User: The target is an HNH nuclease domain-containing protein from Caudoviricetes, possibly a single domain of it.
Target sequence: MNWHELFLYDPETGKLFWKVTRSNRAVAGTEAGTFDKDGYVNINTDGKVRKAHRIIWDMLHPEDKVKPDEQIDHINHIRDDNRPDNLRKVSSRGNRMNMSLTDRNTSGVLGVSWSRHKNAWRVYITVHSRFKHLGYRDTLEEAAMLRKAAEVKYGFHENHGAKNEAKK
Starting binder: MNEKIREKLKKTYEEVKEFLLKNKDKMDEEMRNFLISFLKGIIDLLEEPGGETDEETVELYKDFFDDIKFIFEREQRRKELQ

Modelled complex:
């Protein structure tokens, strides 16, 4: 789909504007989109609701469009801030860095697994596609704290995947 | 790093590589990419100038790989049993 036929994008504000009038709610020159309950901007086009940041990415990167298993992340964690410098494409694996083993182990904590050999919780993280072993801790709570500290150190944000936390 | 420790780490590298190549078609993308990142982590240790890698560190990598194999094999058995 050629989004440039429907929208004008303002990189200074991160906003999409309707280029052509399509309905009473889609008037040329007006801002496209509404906020969903999670703070994302949604755009209704052709009877489908779409995320503005995915449309914007595809407009900015026609040679590297968003694949079904990829997401566009907001670097500053402000979900309606769709300026170009605030968007990055991540795979589902990238958004869930080290997540592949969390759903598959008994800890329930990302980057933490039990080691029978050490009788302790192993803590690890993958950064820029490179595995790093962070050490062992005797309790799950201590291991989770070590993992959290590493996430801060390497720029991984703890609010990733938390949808309604900002409202509380 | 002494030669004995380096050889153990190289053996672990080859074991992970062989496991990945043998099973890649049965793995999802997340498991494949994690194992690739694991191999890169081992390479980082092997190529570290003046590396301080000891036998304990090598055992940590082997131990974790054994856990990865266990998880994968459990998932394969579950798929076969439905």
């Amino acid at each position: 789909m050629n989004w440039h036929e429907l929208f004008l994008y303002d990189p200074e504000t991160g906003k999409l504007f309707w280029k052509v009038t399509r309905s009473n709610r889609a008037v040329a020159g007006t801002e496209a989109g509404t906020f969903d309950k999670d703070g994302y901007v949604n755009i209704n086009t052709d009877g489908k609701v779409r995320k503005a940041h995915r449309i914007i990415w595809d407009m900015l990167h026609p040679e590297d469009k968003v694949k079904p298993d990829e997401q566009i992340d907001h670097i500053n964690h402000i979900r309606d801030d769709n300026r170009p410098d605030n968007l990055r494409k991540v795979s589902s694996r990238g958004n869930r860095m080290n997540m592949s083993l969390t759903d598959r182990n008994t800890s329930g904590v990302l980057g933490v697994s039990w080691s029978r050999h050490k009788n302790a919780w192993r803590v690890y993280i993958t950064v820029h596609s490179r595995f790093k072993h962070l050490g062992y801790r005797d309790t799950l709570e201590e291991a989770a704290m070590l993992r959290k500290a590493a996430e801060v150190k390497y720029g991984f944000h703890e609010n990733h995947g938390a949808k309604n936390e900002a409202k509380k | 790093m002494n030669e004995k420790i380096r050889e153990k780490l190289k053996k672990t590298y080859e074991e992970v590589k062989e496991f990945l190549l043998k099973n890649k078609d049965k793995m999802d993308e997340e498991m494949r990419n994690f194992l690739i990142s694991f191999l890169k982590g081992i390479i980082d240790l092997l190529e570290e100038p003046g590396g301080e890698t000891d036998e304990e560190t090598v055992e940590l990598y082997k131990d974790f790989f054994d856990d990865i194999k266990f998880i994968f094999e459990r998932e394969q058995r579950r798929k076969e049993l439905q």

Reply: Every structure and binding effect described here is computed, not measured.

User: What do N33G in the binder's second helix and E56D in its third do?

Reply: Predicted affinity stays about the same. Gly33 removes a side chain and Asp56 shortens an acidic one, but neither this variant nor the starting binder is placed reliably on the target. The starting design remains the reference.

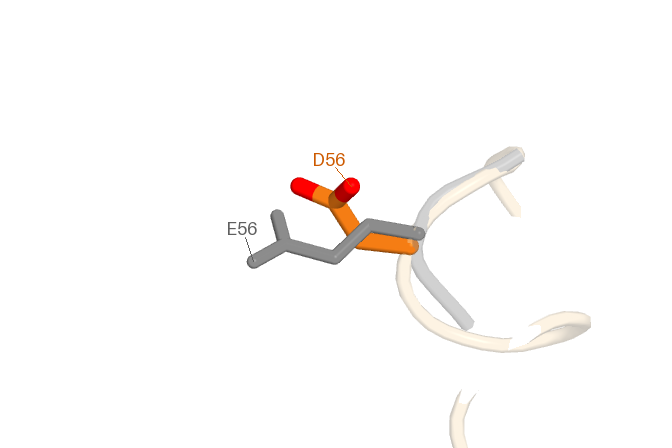
E56D, with the old side chain gray and the new one orange; target residues, blue in the close-ups, are too distant to appear here. Here and below, any dashes link polar atoms that lie close in one sampled model; the description keeps to bonds found in a majority of the models.

User: How about N33D with Y61I, in the same two helices?

Reply: The pair leaves predicted affinity essentially unchanged. Asp33 adds a negative charge and Ile61 replaces an aromatic ring with a branched chain. The binder's position remains uncertain, so there are no contacts to interpret, and neither edit is kept.

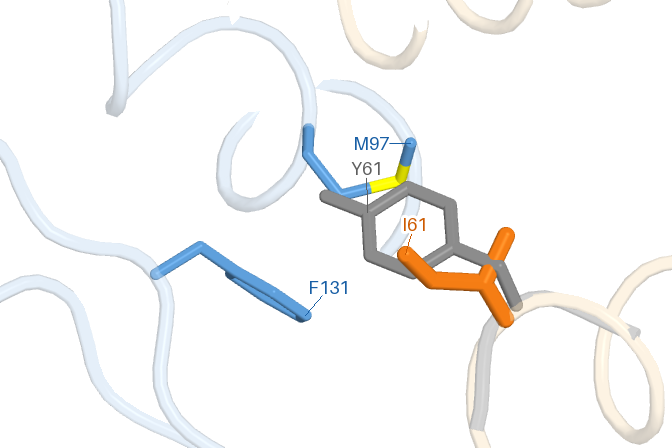
Y61I near the target's Met97 and Phe131.

User: And F34A, in the second helix?

Reply: Predicted affinity decreases. Losing the ring may remove useful hydrophobic surface, though without a dependable model of either complex, contacts cannot confirm that. Phe34 stays.

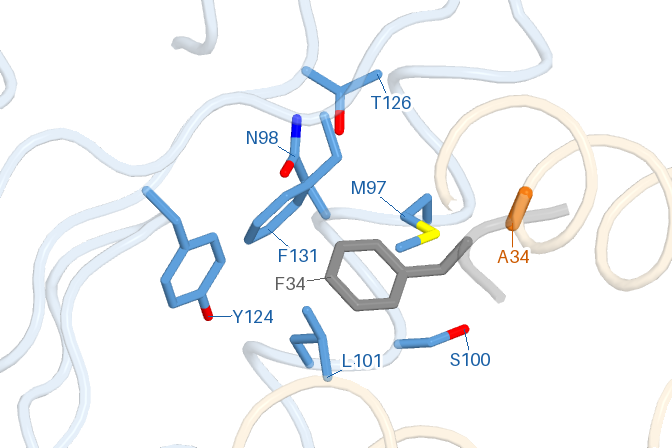
F34A among target residues including Leu101, Tyr124 and Phe131.

User: What happens with K40N in the second helix and F64H in the third?

Reply: Predicted affinity increases, and the binder now takes up a well-defined position. Its Asn40 hydrogen-bonds to the backbone of the target's Ser129 and rests against Arg130, while its His64 lies against the target's Arg122, Tyr124, Phe131 and His133.

Removing lysine's positive charge beside an arginine may help, and histidine offers a more polar ring to a partly polar patch. The edits arrive together, so neither gets sole credit. This variant becomes the reference.

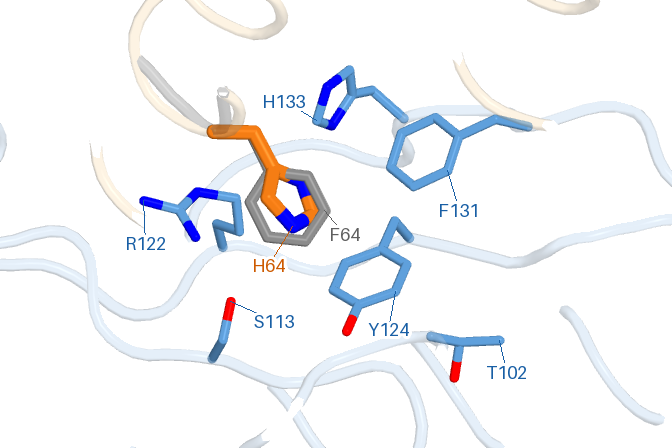
F64H beside the target's Arg122, Tyr124, Phe131 and His133.

User: What about S37A in the second helix and L60A in the third?

Reply: They bring a large increase in predicted affinity. Like the serine before it, Ala37 touches the target's Ser129 and shares a backbone-to-backbone hydrogen bond with Phe131. Ala60 still meets the target's His133 and Tyr136, but its backbone no longer bonds to His133. The binder's Tyr61 gains a hydrogen bond to that histidine's backbone, while His64 loses touch with it.

Alanine favors helices, and the smaller side chains may let the two surfaces settle together, though each edit's share is unknown. Both enter the reference.

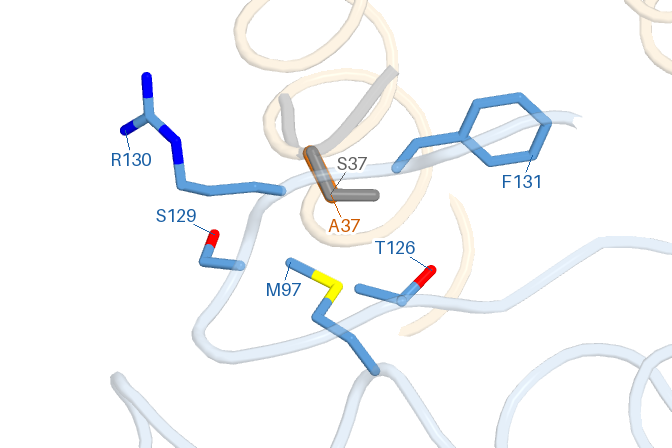
S37A near the target's Ser129, Arg130 and Phe131.

User: Suppose A37S is combined with K79R, near the end of the third helix.

Reply: Predicted affinity decreases, and the binder docks differently. Ser37 still touches the target's Ser129 and gains a hydrogen bond to Arg88, but loses the backbone bond with Phe131. Position 79 makes no lasting contact as lysine or arginine. That makes the serine the likelier cause, although it is not tested alone. The reference stands.

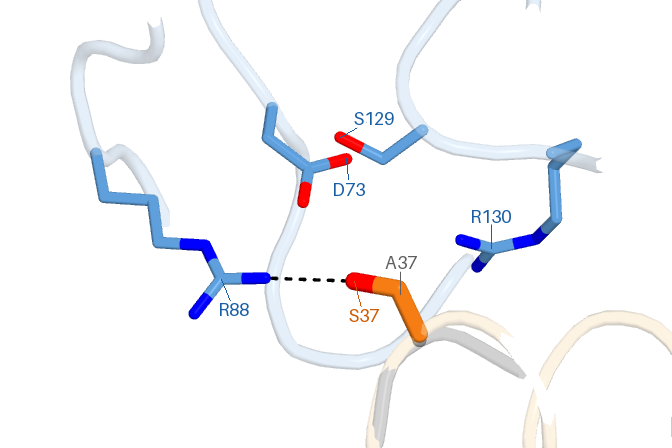
A37S with the target's Asp73, Arg88, Ser129 and Arg130.

User: What does L81A do, at the binder's C-terminal end?

Reply: It makes little difference to predicted affinity. Neither leucine nor alanine consistently reaches the target. The binder moves somewhat and its Glu75 loses a salt bridge with the target's Arg104, apparently at little cost. The reference keeps Leu81.

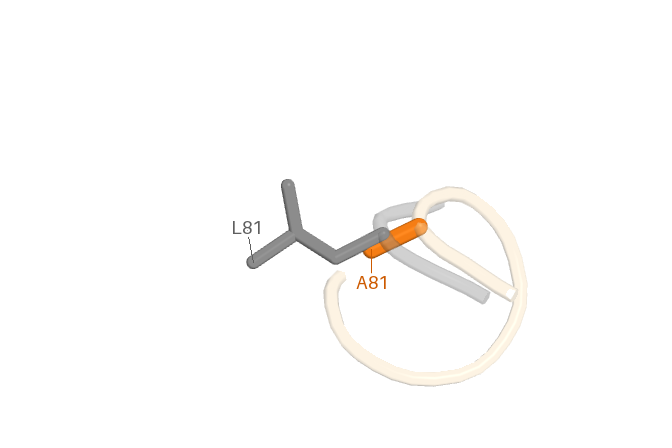
L81A, with no target residue near enough to draw.

User: How do F34I and Y61V fare together?

Reply: Predicted affinity decreases sharply, and the binder can no longer be placed with confidence. In the reference, Phe34 lies against the target's Tyr124 and Phe131, while Tyr61 contacts Phe131 and His133 and bonds to the latter's backbone. Shorter, branched side chains probably cannot replace these rings on such an aromatic surface, and they suit helices less well. The loss cannot be divided between the edits, and both are discarded.

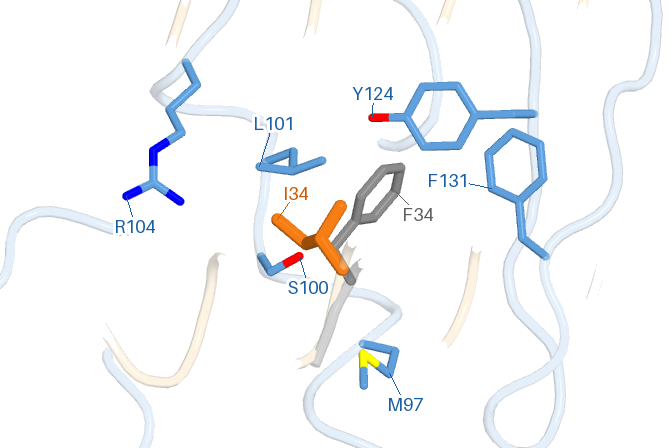
F34I near the target's Leu101, Tyr124 and Phe131, overlaid on the reference complex.

User: And T57L, early in the third helix?

Reply: This edit increases predicted affinity. Thr57 has no persistent contact with the target, whereas Leu57 reaches its His133. The binder also adjusts its position, so that Asp67 touches the target's Arg116 and hydrogen-bonds to its backbone. A longer, nonpolar, helix-friendly side chain plausibly covers the histidine ring better, and the new Asp67 contacts may contribute. Leu57 joins the reference.

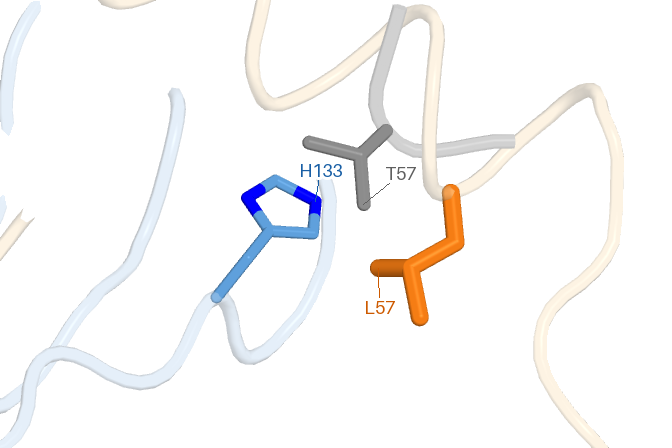
T57L beside the target's His133.

User: What comes of H64I with I71Q, both in the third helix?

Reply: The result is a large decrease in predicted affinity. Ile64 keeps the target's Arg122 and Phe131 and picks up His133, but gives up Tyr124. Ile71 lies along the target's Arg104, whereas Gln71 only grazes Ser100. As the binder moves, its Asp28 loses a salt bridge with Arg104, and Asp67 loses its backbone bond and packing with Arg116.

A ring at 64 and a nonpolar partner for Arg104 may both matter, but this pair cannot separate them. Neither edit is adopted.

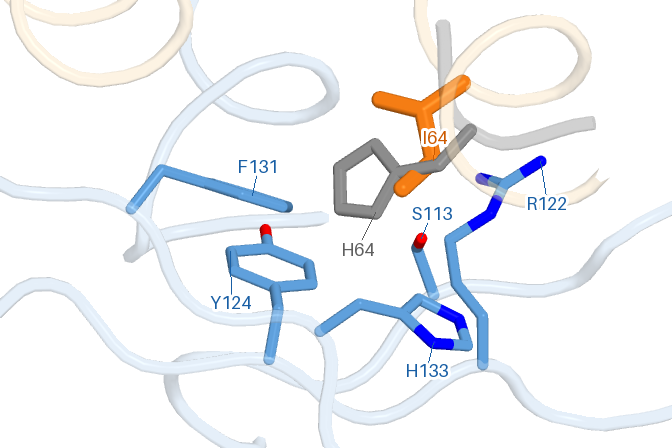
H64I among the target's Arg122, Tyr124, Phe131 and His133.

User: What about Y61M by itself?

Reply: Predicted affinity decreases steeply, and the modelled complex becomes unreliable. Methionine is hydrophobic and flexible, but it lacks the flat ring that Tyr61 sets against the target's Phe131 and His133, and the hydroxyl available for bonding to the His133 backbone. This single edit shows that the reference depends on Tyr61, which stays. The earlier Y61I variant presumably shows no penalty because it has no settled interface to lose.

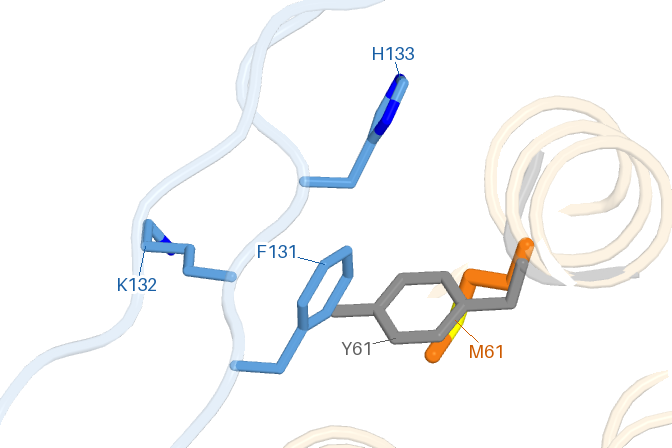
Y61M near the target's Phe131, Lys132 and His133, overlaid on the reference complex.

User: How does D44V, in the second helix, compare?

Reply: Predicted affinity holds roughly level. Asp44 forms a salt bridge with the target's Arg130, and Val44 simply leans against the same residue. Arginine has both a charged tip and a hydrocarbon stem, so one kind of contact may substitute for the other. Asp44 is retained.

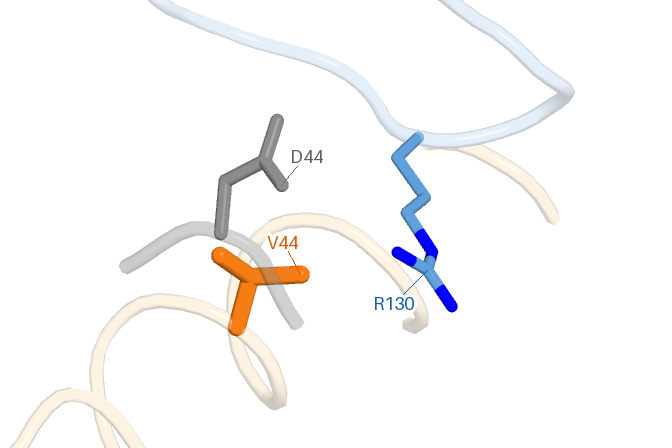
D44V beside the target's Arg130.

User: And F38Y in the second helix, together with L57Q?

Reply: With these, predicted affinity decreases. Tyr38 contacts the target's Phe131 just as Phe38 does, but Gln57 only brushes His133, which Leu57 lies against. Together with the threonine result, this suggests that position 57 prefers a nonpolar side chain, although the added hydroxyl at 38 could also carry a cost. The reference is unchanged.

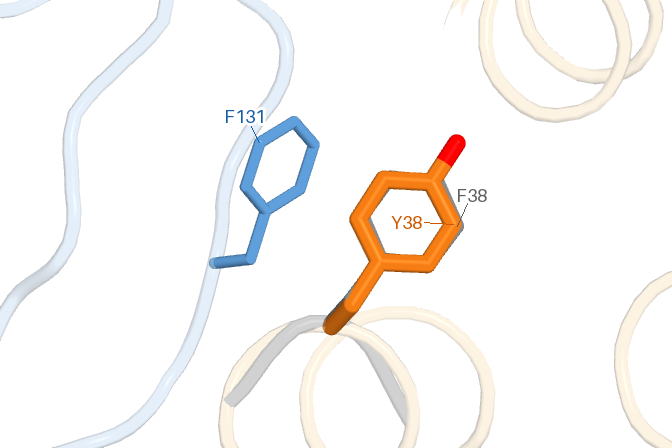
F38Y beside the target's Phe131.

User: What if A37S is paired with H64F?

Reply: That combination decreases predicted affinity. Ser37 preserves alanine's contacts with the target's Ser129 and Phe131. Phe64 keeps histidine's partners, Arg122, Tyr124 and Phe131, and adds Leu101. However, the binder repositions, breaking the salt bridge from its Asp28 to the target's Arg104 and the packing of Asp67 against Arg116.

Both of those also disappear in the Ile64 variant, hinting that His64 helps hold the binder in register. Ser37 may share the blame, and neither edit is kept.

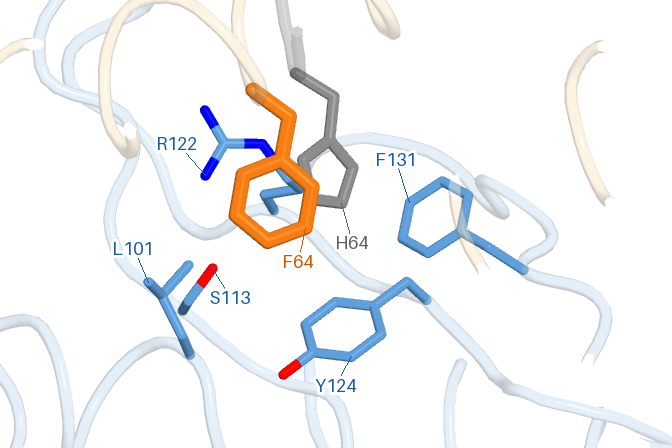
H64F among the target's Leu101, Ser113, Arg122, Tyr124 and Phe131.

User: What does A37V do alone?

Reply: There is no clear change in predicted affinity. With some movement of the binder, Val37 keeps the Ser129 contact and the backbone bond to Phe131, and also presses against the target's Thr126, Arg130 and Phe131. The site evidently has room for a slightly larger nonpolar group, but the extra contact brings no computed gain. Ala37 remains.

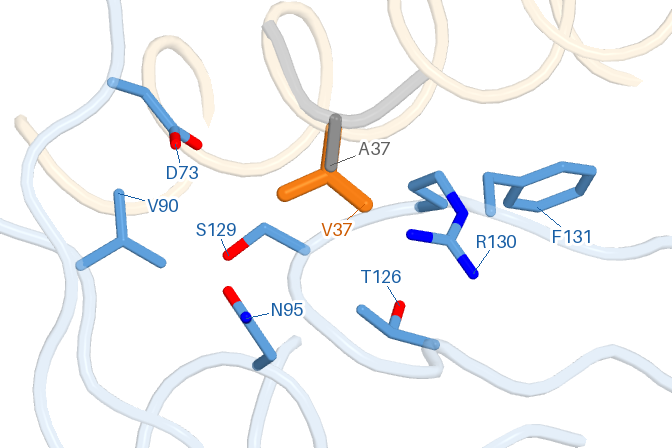
A37V near target residues including Thr126, Ser129, Arg130 and Phe131.

User: And I68V, in the third helix?

Reply: Predicted affinity is about the same. Neither side chain maintains contact with the target, so trimming one methyl group probably leaves the interface undisturbed. The reference keeps Ile68.

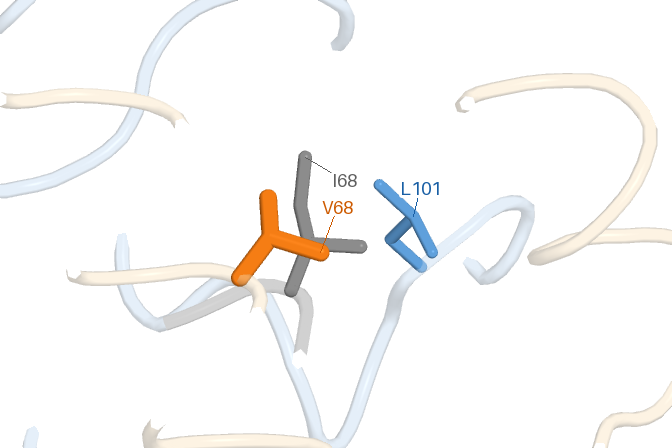
I68V near the target's Leu101.

User: Which design is best overall, and what does this target want from a binder?

Reply: The best is the reference carrying S37A, K40N, T57L, L60A and F64H. Its predicted affinity is far above that of the start, and its interface is modelled with confidence.

Final sequence: MNEKIREKLKKTYEEVKEFLLKNKDKMDEEMRNFLIAFLNGIIDLLEEPGGETDEELVEAYKDHFDDIKFIFEREQRRKELQ

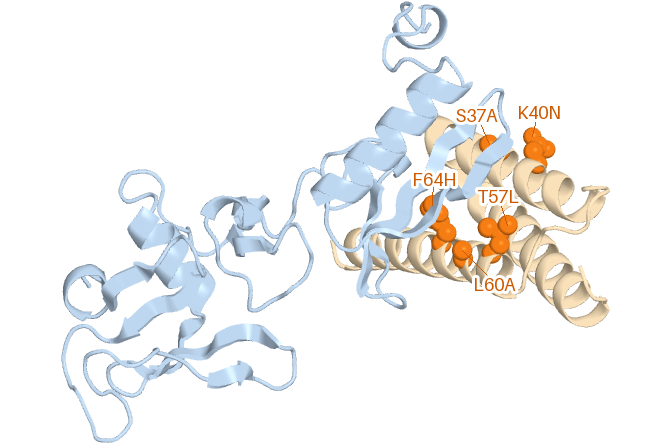
The whole final complex, with the target pale blue, the binder pale orange and the side chains that differ from the start as orange spheres.

The predictions favor two helices covering the target's aromatic strand residues Tyr124, Phe131 and His133. The binder's Phe34, Phe38, Tyr61 and His64 supply rings to this patch, with the clearest evidence for tyrosine at 61. Beside them, the favored choices are nonpolar leucine at 57 against the target's His133, alanine at 60, alanine or valine at 37, and neutral asparagine at 40 to bond with the backbone of the target's Ser129. The support for positions 40, 60 and 64 comes from paired edits.

Around this core, acidic binder residues meet the target's arginines: Asp28 and Glu75 pair with Arg104, Asp63 with Arg122, and Asp67 with Arg116 and Arg122. The binder's Met31 and Ile71 add nonpolar contact with Arg104, as Phe70 does with Arg116. Not every salt bridge appears necessary, since position 44 accepts valine, and the conservative edits at 68 and 81 matter little.

Above all, the predictions argue against removing the tyrosine at 61, and also against losing the ring at 34. With less certainty, because the edits come in pairs, they disfavor serine at 37, glutamine at 57 or 71, and isoleucine or phenylalanine in place of His64.